# Side-chain changes in a minibinder against a bacterial cytochrome c

The site on this gammaproteobacterial cytochrome c posed a mixed chemical problem. Nonpolar side chains lay beside lysines and an arginine, and a loop presented bare backbone groups. A binder had to cover the greasy surface while finding partners for the charges and hydrogen-bonding groups it displaced from water. All structures and outcomes described here were computed, and none was measured in an experiment.

Target sequence: MTHSFFRTVIITLMLSPGAFAAEPAQTGNAHDARQAIVLDSEERAVVLTEMRIFLQSVQQVTEGISNDDMDRVATAARQSGRNAQGAMPASLPGKLPVAFKKLGFDTHAKFDALALDAEQLGDGGHALEQLGQLLNNCVTCHAAFRFEVSAGEHPDAAR

Starting binder, a 67-residue miniprotein: QNEELEDLYYRILYAIRNGHKEAVDELLEELGGVDEEAFNAVAAADKDPENPKTAKESRALLLRVRQ

Predicted complex (target, then binder):
Amino acid sequence: MTHSFFRTVIITLMLSPGAFAAEPAQTGNAHDARQAIVLDSEERAVVLTEMRIFLQSVQQVTEGISNDDMDRVATAARQSGRNAQGAMPASLPGKLPVAFKKLGFDTHAKFDALALDAEQLGDGGHALEQLGQLLNNCVTCHAAFRFEVSAGEHPDAAR
Amino acid sequence: QNEELEDLYYRILYAIRNGHKEAVDELLEELGGVDEEAFNAVAAADKDPENPKTAKESRALLLRVRQ
């Protein structure tokens, strides 16, 4: 009796996923209205690395504010300041929409402003306000744009 | 028109920040020739690219050079 109930529960929970089937490669984007930015694999990898570093900076700033550790806030914010933009390939800027570039530059500038004010004022409430304004850029950009890789990229590389 | 100028401004700024000297020269040539004043204005904007005064001044200078 106990083995039957246990197996039934496990099988039910594990038999549900459409995740079972290897999903076919997704090309094009009938279900995503965001503007596609077409990049090659190396260009996309550079941008996605920057996005992960942004998320890390946001997490570390948030944790620093929560702990009243404003030196950590400043260090974490400066990690994503303007000096973080220094590894872009020459082919990339011409492929990015102007609105994408503008939001990117404003985001790096806001991280630098947050770092400076954290050092000079040490005010967690002010840092939190600056972080909120910065995150508006993240939300705006991620609502507007998506990446596609030039023909030949497999979907299992990244989604 | 303003969108094209904004795009050109940010392309120059990317090229400067990444040390792409040939790209800078090509972009300044697109502005109607190599202009030290225009280059210095965009380089100054690199220090604080989202400062509205500095960015506005840099874009105004680009308009004058572009003819």

The binder began with its first helix laid across target residues P93, V98, K101, K102 and F105. The end of that helix and the turn after it met the target loop from Q85 to A90, while a later binder loop approached target R82. Each mutant was made from the best design so far, the incumbent, and compared with it. Changes always refer to binder residues.

Mutant 1. Y14K replaced a first-helix tyrosine that lay against target M88, P93, K101 and F105. Predicted affinity fell steeply, and the starting design remained the incumbent. The calculation found no reliable bound arrangement, so there were no new contacts to inspect. Lysine probably suited this spot poorly because it lacked a broad ring to cover the nonpolar surface and brought a positive charge near target K101.

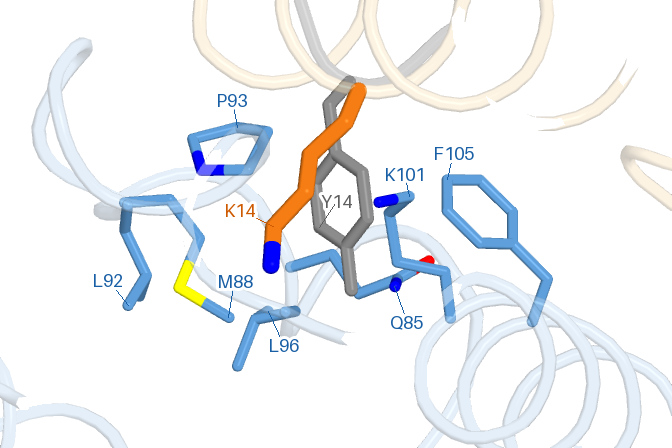
Y14K is shown with target M88, P93, K101 and F105, with the old side chain gray, the new one orange and target residues blue. The close-ups each come from a single predicted structure, whose polar contacts are dashed; the text goes by what most predictions agree on, which may be fewer bonds.

Mutant 2. R11L put leucine in place of a first-helix arginine that rested on target P93. The mutant was expected to be a much weaker binder and was dropped. It could not be placed on the target with confidence. Leucine would seem a reasonable neighbor for proline, so the original contact did not explain the loss. Arginine's reach or charge may have mattered.

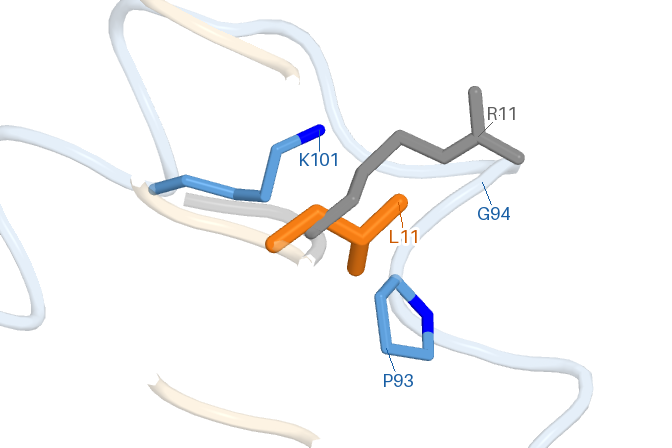
R11L is shown with target P93, G94 and K101.

Mutant 3. Y10N and N18G changed the first helix in two places. Y10 had contacted target K101, K102 and F105, while N18 had hydrogen-bonded to the backbone of target Q85, A87 and M88 and nestled against G86 and M88. The calculation strongly disfavored the pair, which was set aside. No dependable complex emerged. Losing either the aromatic surface or the amide that held the target loop could have been responsible.

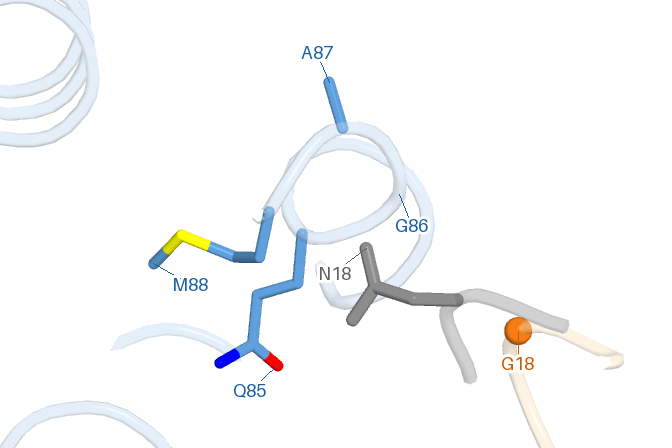
N18G is shown with target Q85, G86, A87 and M88.

Mutant 4. Y14V placed a small, branched hydrocarbon where the helical tyrosine met target M88, P93, K101 and F105. Predicted affinity dropped sharply, leaving the incumbent in place. The binding geometry became uncertain. Taken with Y14K, this suggested that neither length nor nonpolar character was enough alone, and that the site called for a large, flat side chain. Valine's modest tendency to form helices may have added to the cost.

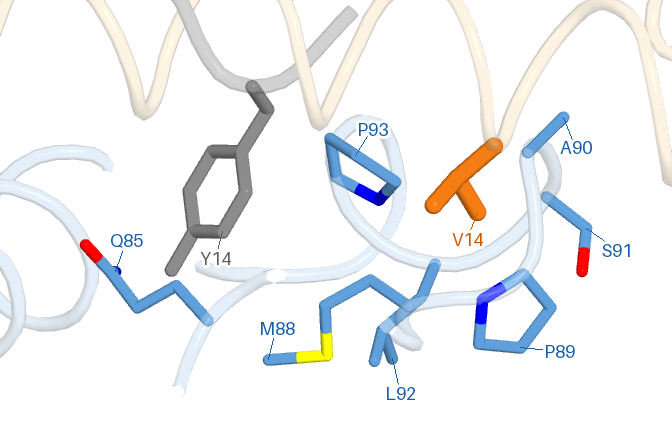
Y14V is shown with target Q85, M88, P89 and P93.

Mutant 5. E6G removed a first-helix glutamate that formed a salt bridge with target K102. This change was heavily disfavored by the calculation and was not kept. The model gave no trustworthy placement. Glycine both erased the charge pair and made the backbone more flexible, so the loss could have come from electrostatics, a less stable helix or both.

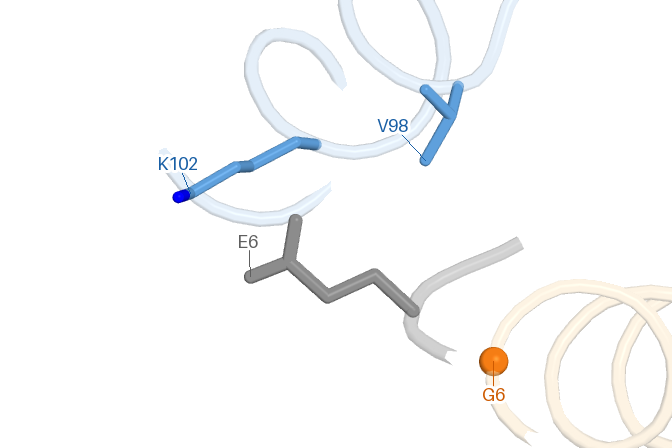
E6G is shown with target V98 and K102.

Mutant 6. D46E and E50K altered the later binder loop. The backbone of D46 had hydrogen-bonded to target R82, and E50 had only grazed target A109. Predicted affinity was essentially unchanged, and the incumbent stayed. E46 made just a glancing contact with R82, and K50 brushed target L116. The original contacts may have contributed little, although opposing effects of the two changes could also have cancelled.

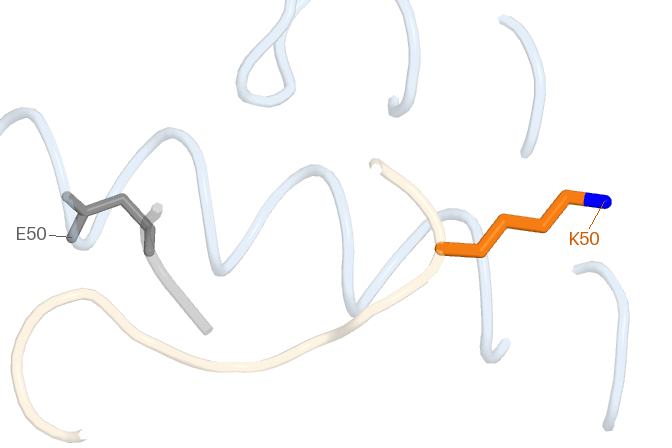
E50K is shown, with no target residue near enough to be drawn.

Mutant 7. Y10D and L13F changed neighboring turns of the first helix. Y10 had lain along target K101, K102 and F105, and L13 had also touched F105. A far weaker binder was predicted, and neither change was retained. No convincing docked structure was obtained. Aspartate might have attracted the lysines, but it could not cover their hydrocarbon stems as a ring did. Phenylalanine might also have crowded F105, and the pairing left these explanations unresolved.

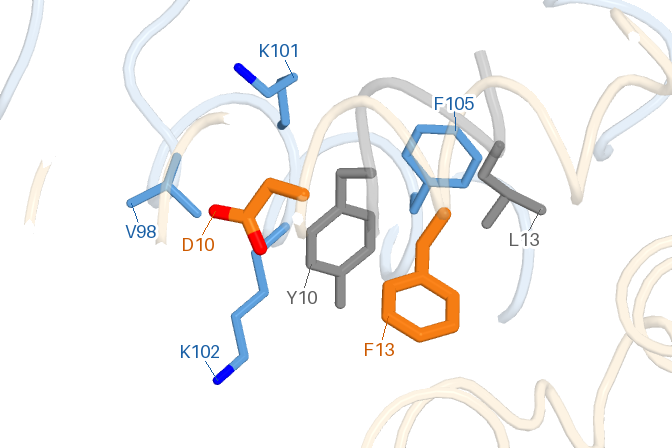
Y10D and L13F are shown with target V98, K101, K102 and F105.

Mutant 8. D46Q and D48K took two acids out of the later loop. D46 had bonded to target R82 through its backbone, whereas D48 had no persistent target contact. Predicted affinity fell, and the pair was discarded. The mutant had no well-defined position on the target. Making this loop more positive plausibly worked against its approach to R82, though neither change could be blamed individually.

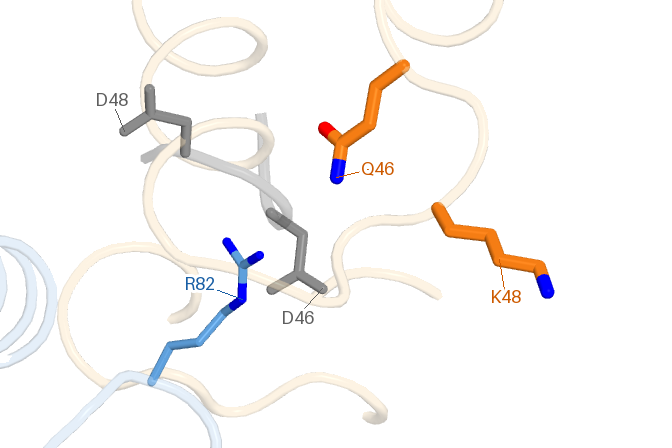
D46Q and D48K are shown with target R82.

Mutant 9. Y14G and N18T removed the helical ring that contacted target M88, P93, K101 and F105 and shortened the residue bonded to the target backbone at Q85, A87 and M88. The calculation disfavored this mutant by a wide margin, so the starting design stood. The model settled on no credible binding mode. Earlier changes at position 14 suggested that losing tyrosine could have been enough, which left the effect of threonine unknown.

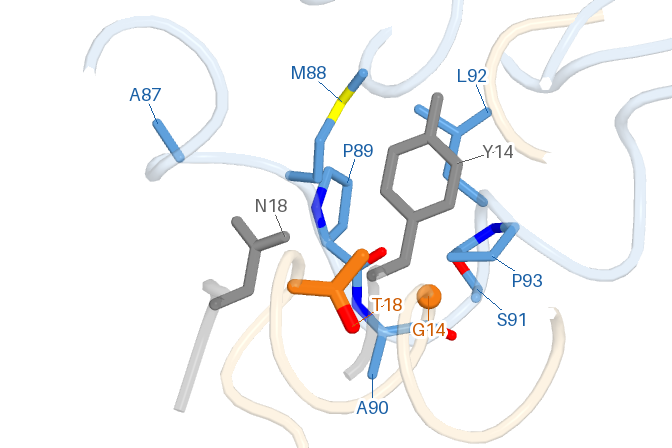
Y14G and N18T are shown with target A87, M88, P89 and P93.

Mutant 10. R17N and H20D changed the end of the first helix and the following turn. R17 had contacted target R82, Q85 and F105, with a hydrogen bond to Q85. H20 had bonded to the backbone of target M88 and leaned on P89 and A90. The mutant was expected to bind more weakly and was not carried forward. Its orientation on the target was unresolved. Asparagine may have been too short to span arginine's contacts, and aspartate would normally be unable to donate a hydrogen bond to a backbone carbonyl.

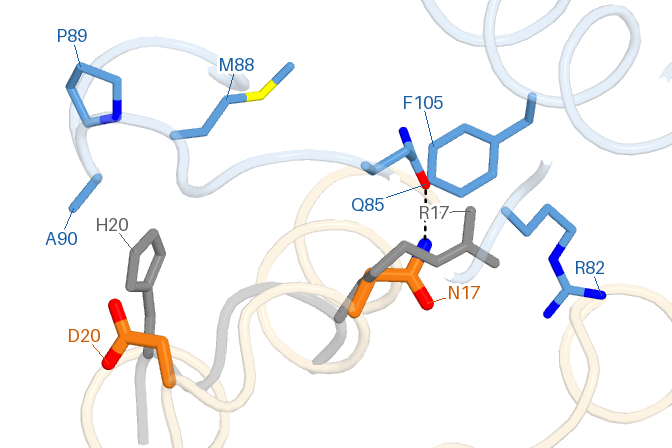
R17N and H20D are shown with target R82, Q85, M88, P89, A90 and F105.

Mutant 11. H20N exchanged the turn histidine, which met target M88, P89 and A90, for a small neutral amide. Predicted affinity rose greatly, and this mutant became the incumbent. N20 only skimmed A90, and binder N18 lost its contacts with M88. Elsewhere, binder D48 gained a salt bridge with target R82, and binder E50 came to rest against the same arginine. The local contacts did not explain the gain. A shift that brought the acidic loop onto R82 was a possible cause.

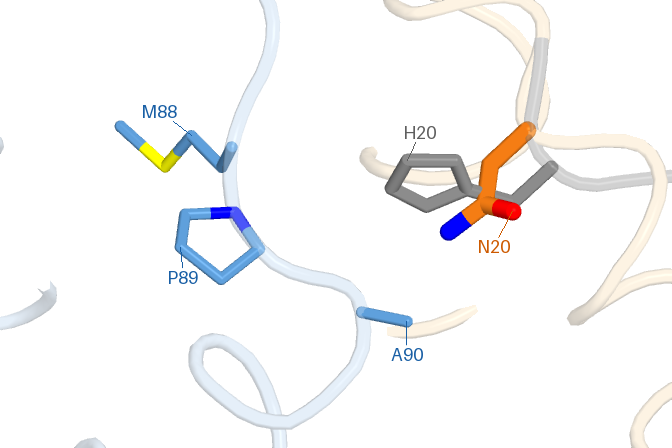
H20N is shown with target M88, P89 and A90.

Mutant 12. N20H restored histidine where asparagine had lightly touched target A90, and K47P put proline at a position in the later loop with no lasting target contact. The pair was expected to give a stronger binder and became the incumbent. H20 hydrogen-bonded to the backbone of target M88 and A90 and fitted against P89 and A90. Binder N18 recovered its M88 contacts, and E22 in the second helix reached A90. P47 itself stayed off the target. Because this mutant differed from the start only by K47P, its large predicted advantage over the start traced to that change. Proline may have stiffened the loop so that D48 faced R82, and removing a positive charge may also have helped.

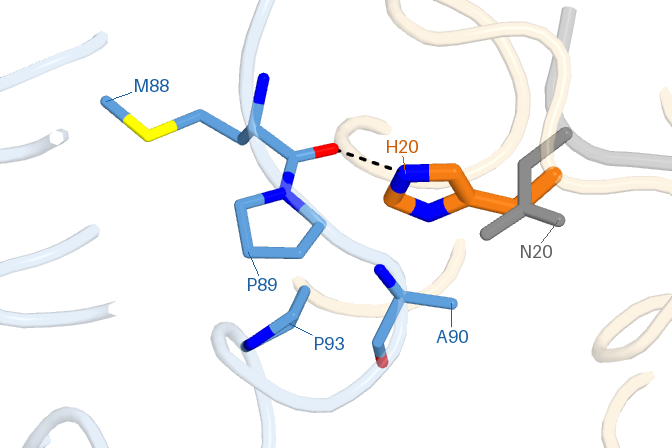
N20H is shown with target M88, P89, A90 and P93.

Mutant 13. D48Q neutralized the loop aspartate that now paired with target R82 and touched target A109. Predicted affinity declined, so the incumbent kept D48. Glutamine retained the A109 contact but lost the salt bridge, while binder E50 formed its own with R82. That substitute apparently did not compensate, suggesting that the placement of the negative charge mattered.

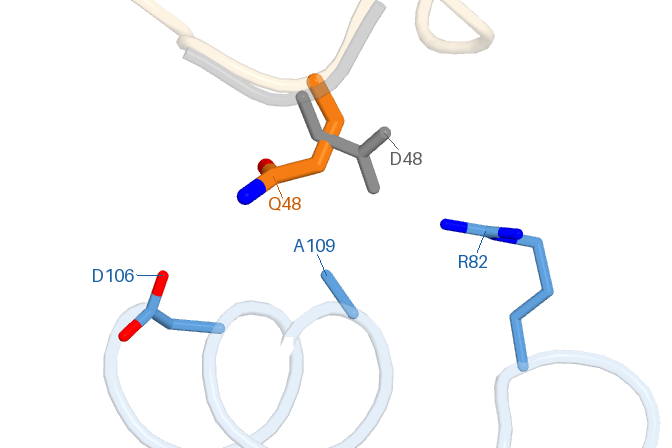
D48Q is shown with target R82, D106 and A109.

Mutant 14. E3Q swapped acid for amide near the start of the first helix, where glutamate lay against target V98. The calculation strongly disfavored the change, and it was dropped. No bound structure could be assigned with confidence. The V98 contact did not account for this, since glutamine is almost the same shape. The charge may have supported the helix's amino end or attracted the target's lysines from a distance.

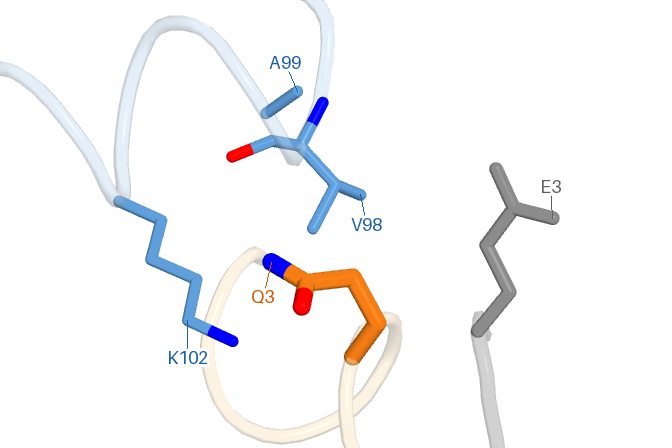
E3Q is shown with target V98, A99 and K102.

Mutant 15. G replaced D at loop position 48, the change D48G, removing the side chain that bridged to target R82 and contacted A109. A weaker binder was predicted, and the incumbent held. G48 made no sustained contact, and binder E50 also slipped away from R82. Together with D48Q, this pointed to the carboxylate as the useful feature, although glycine may also have loosened the loop.

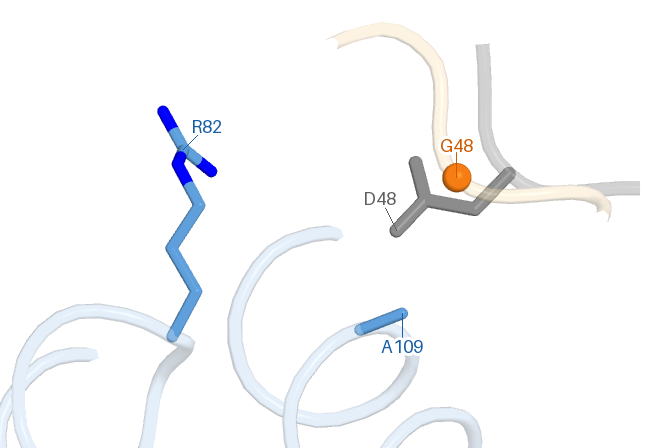
D48G is shown with target R82 and A109.

Mutant 16. E37D shortened an acid in the third helix that had no regular contact with the target. Predicted affinity stayed about level, and the change was not adopted. D37 likewise remained clear of the target, as might be expected for a change that preserved charge outside the interface.

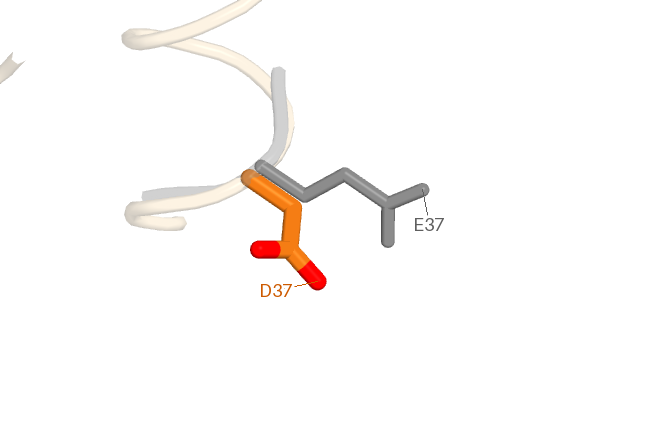
E37D is shown, with no target residue within drawing range.

Mutant 17. R17K and H20Q again changed the helix end and turn. R17 had touched target R82, Q85 and F105 and hydrogen-bonded to Q85, despite sitting near the like charge of R82. H20 had bonded to the backbone of target M88 and A90 and covered P89 and A90. Predicted affinity fell a long way, and the incumbent was retained. K17 still touched Q85 and F105 but lost the hydrogen bond and the R82 contact. Q20 kept only the A90 contact, and binder E50 gained a salt bridge with R82. Lost hydrogen bonds were a plausible cause, but H20N had shown that those of histidine could be spared, and neither change was tested alone.

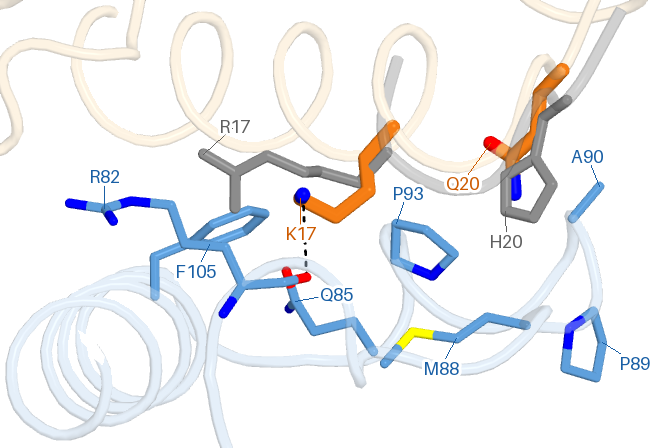
R17K and H20Q are shown with target R82, Q85, M88, P89, A90 and F105.

The best design overall was mutant 12. It differed from the start only by K47P, had a confidently modelled interface and was expected to be a much stronger binder.

Final sequence: QNEELEDLYYRILYAIRNGHKEAVDELLEELGGVDEEAFNAVAAADPDPENPKTAKESRALLLRVRQ

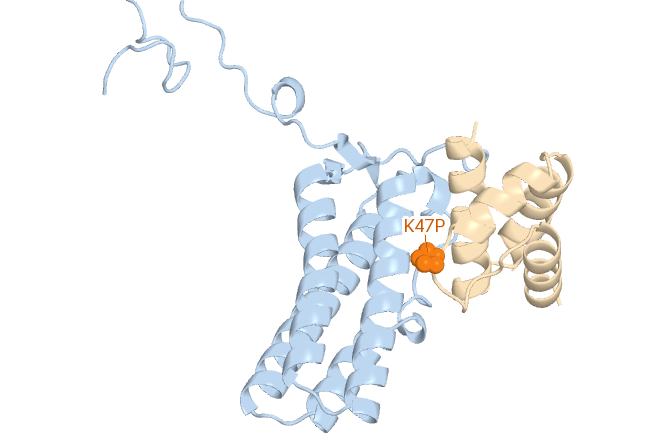
The final complex is shown with the target in pale blue, the binder in pale orange and the side chain changed by K47P as orange spheres.

For this target, the predictions favored a helix with a large aromatic side chain at binder position 14, covering target M88, P93, L96 and F105 and the stem of K101. They also favored keeping R11 beside target P93 and the acids E3 and E6 near target V98 and K102. Binder D7 paired with target K101 but was never varied. Binder Y10 and L13 supplied further nonpolar contact with F105, and R17 and N18 supplied hydrogen bonds to the target loop, although these four were changed only in pairs. Position 20 accepted histidine or asparagine, depending on the design.

In the later loop, the predictions favored an acid at position 48 facing target R82, with proline before it. They disfavored small or positively charged replacements for Y14, leucine at position 11, and removal of the acids at positions 3, 6 and 48.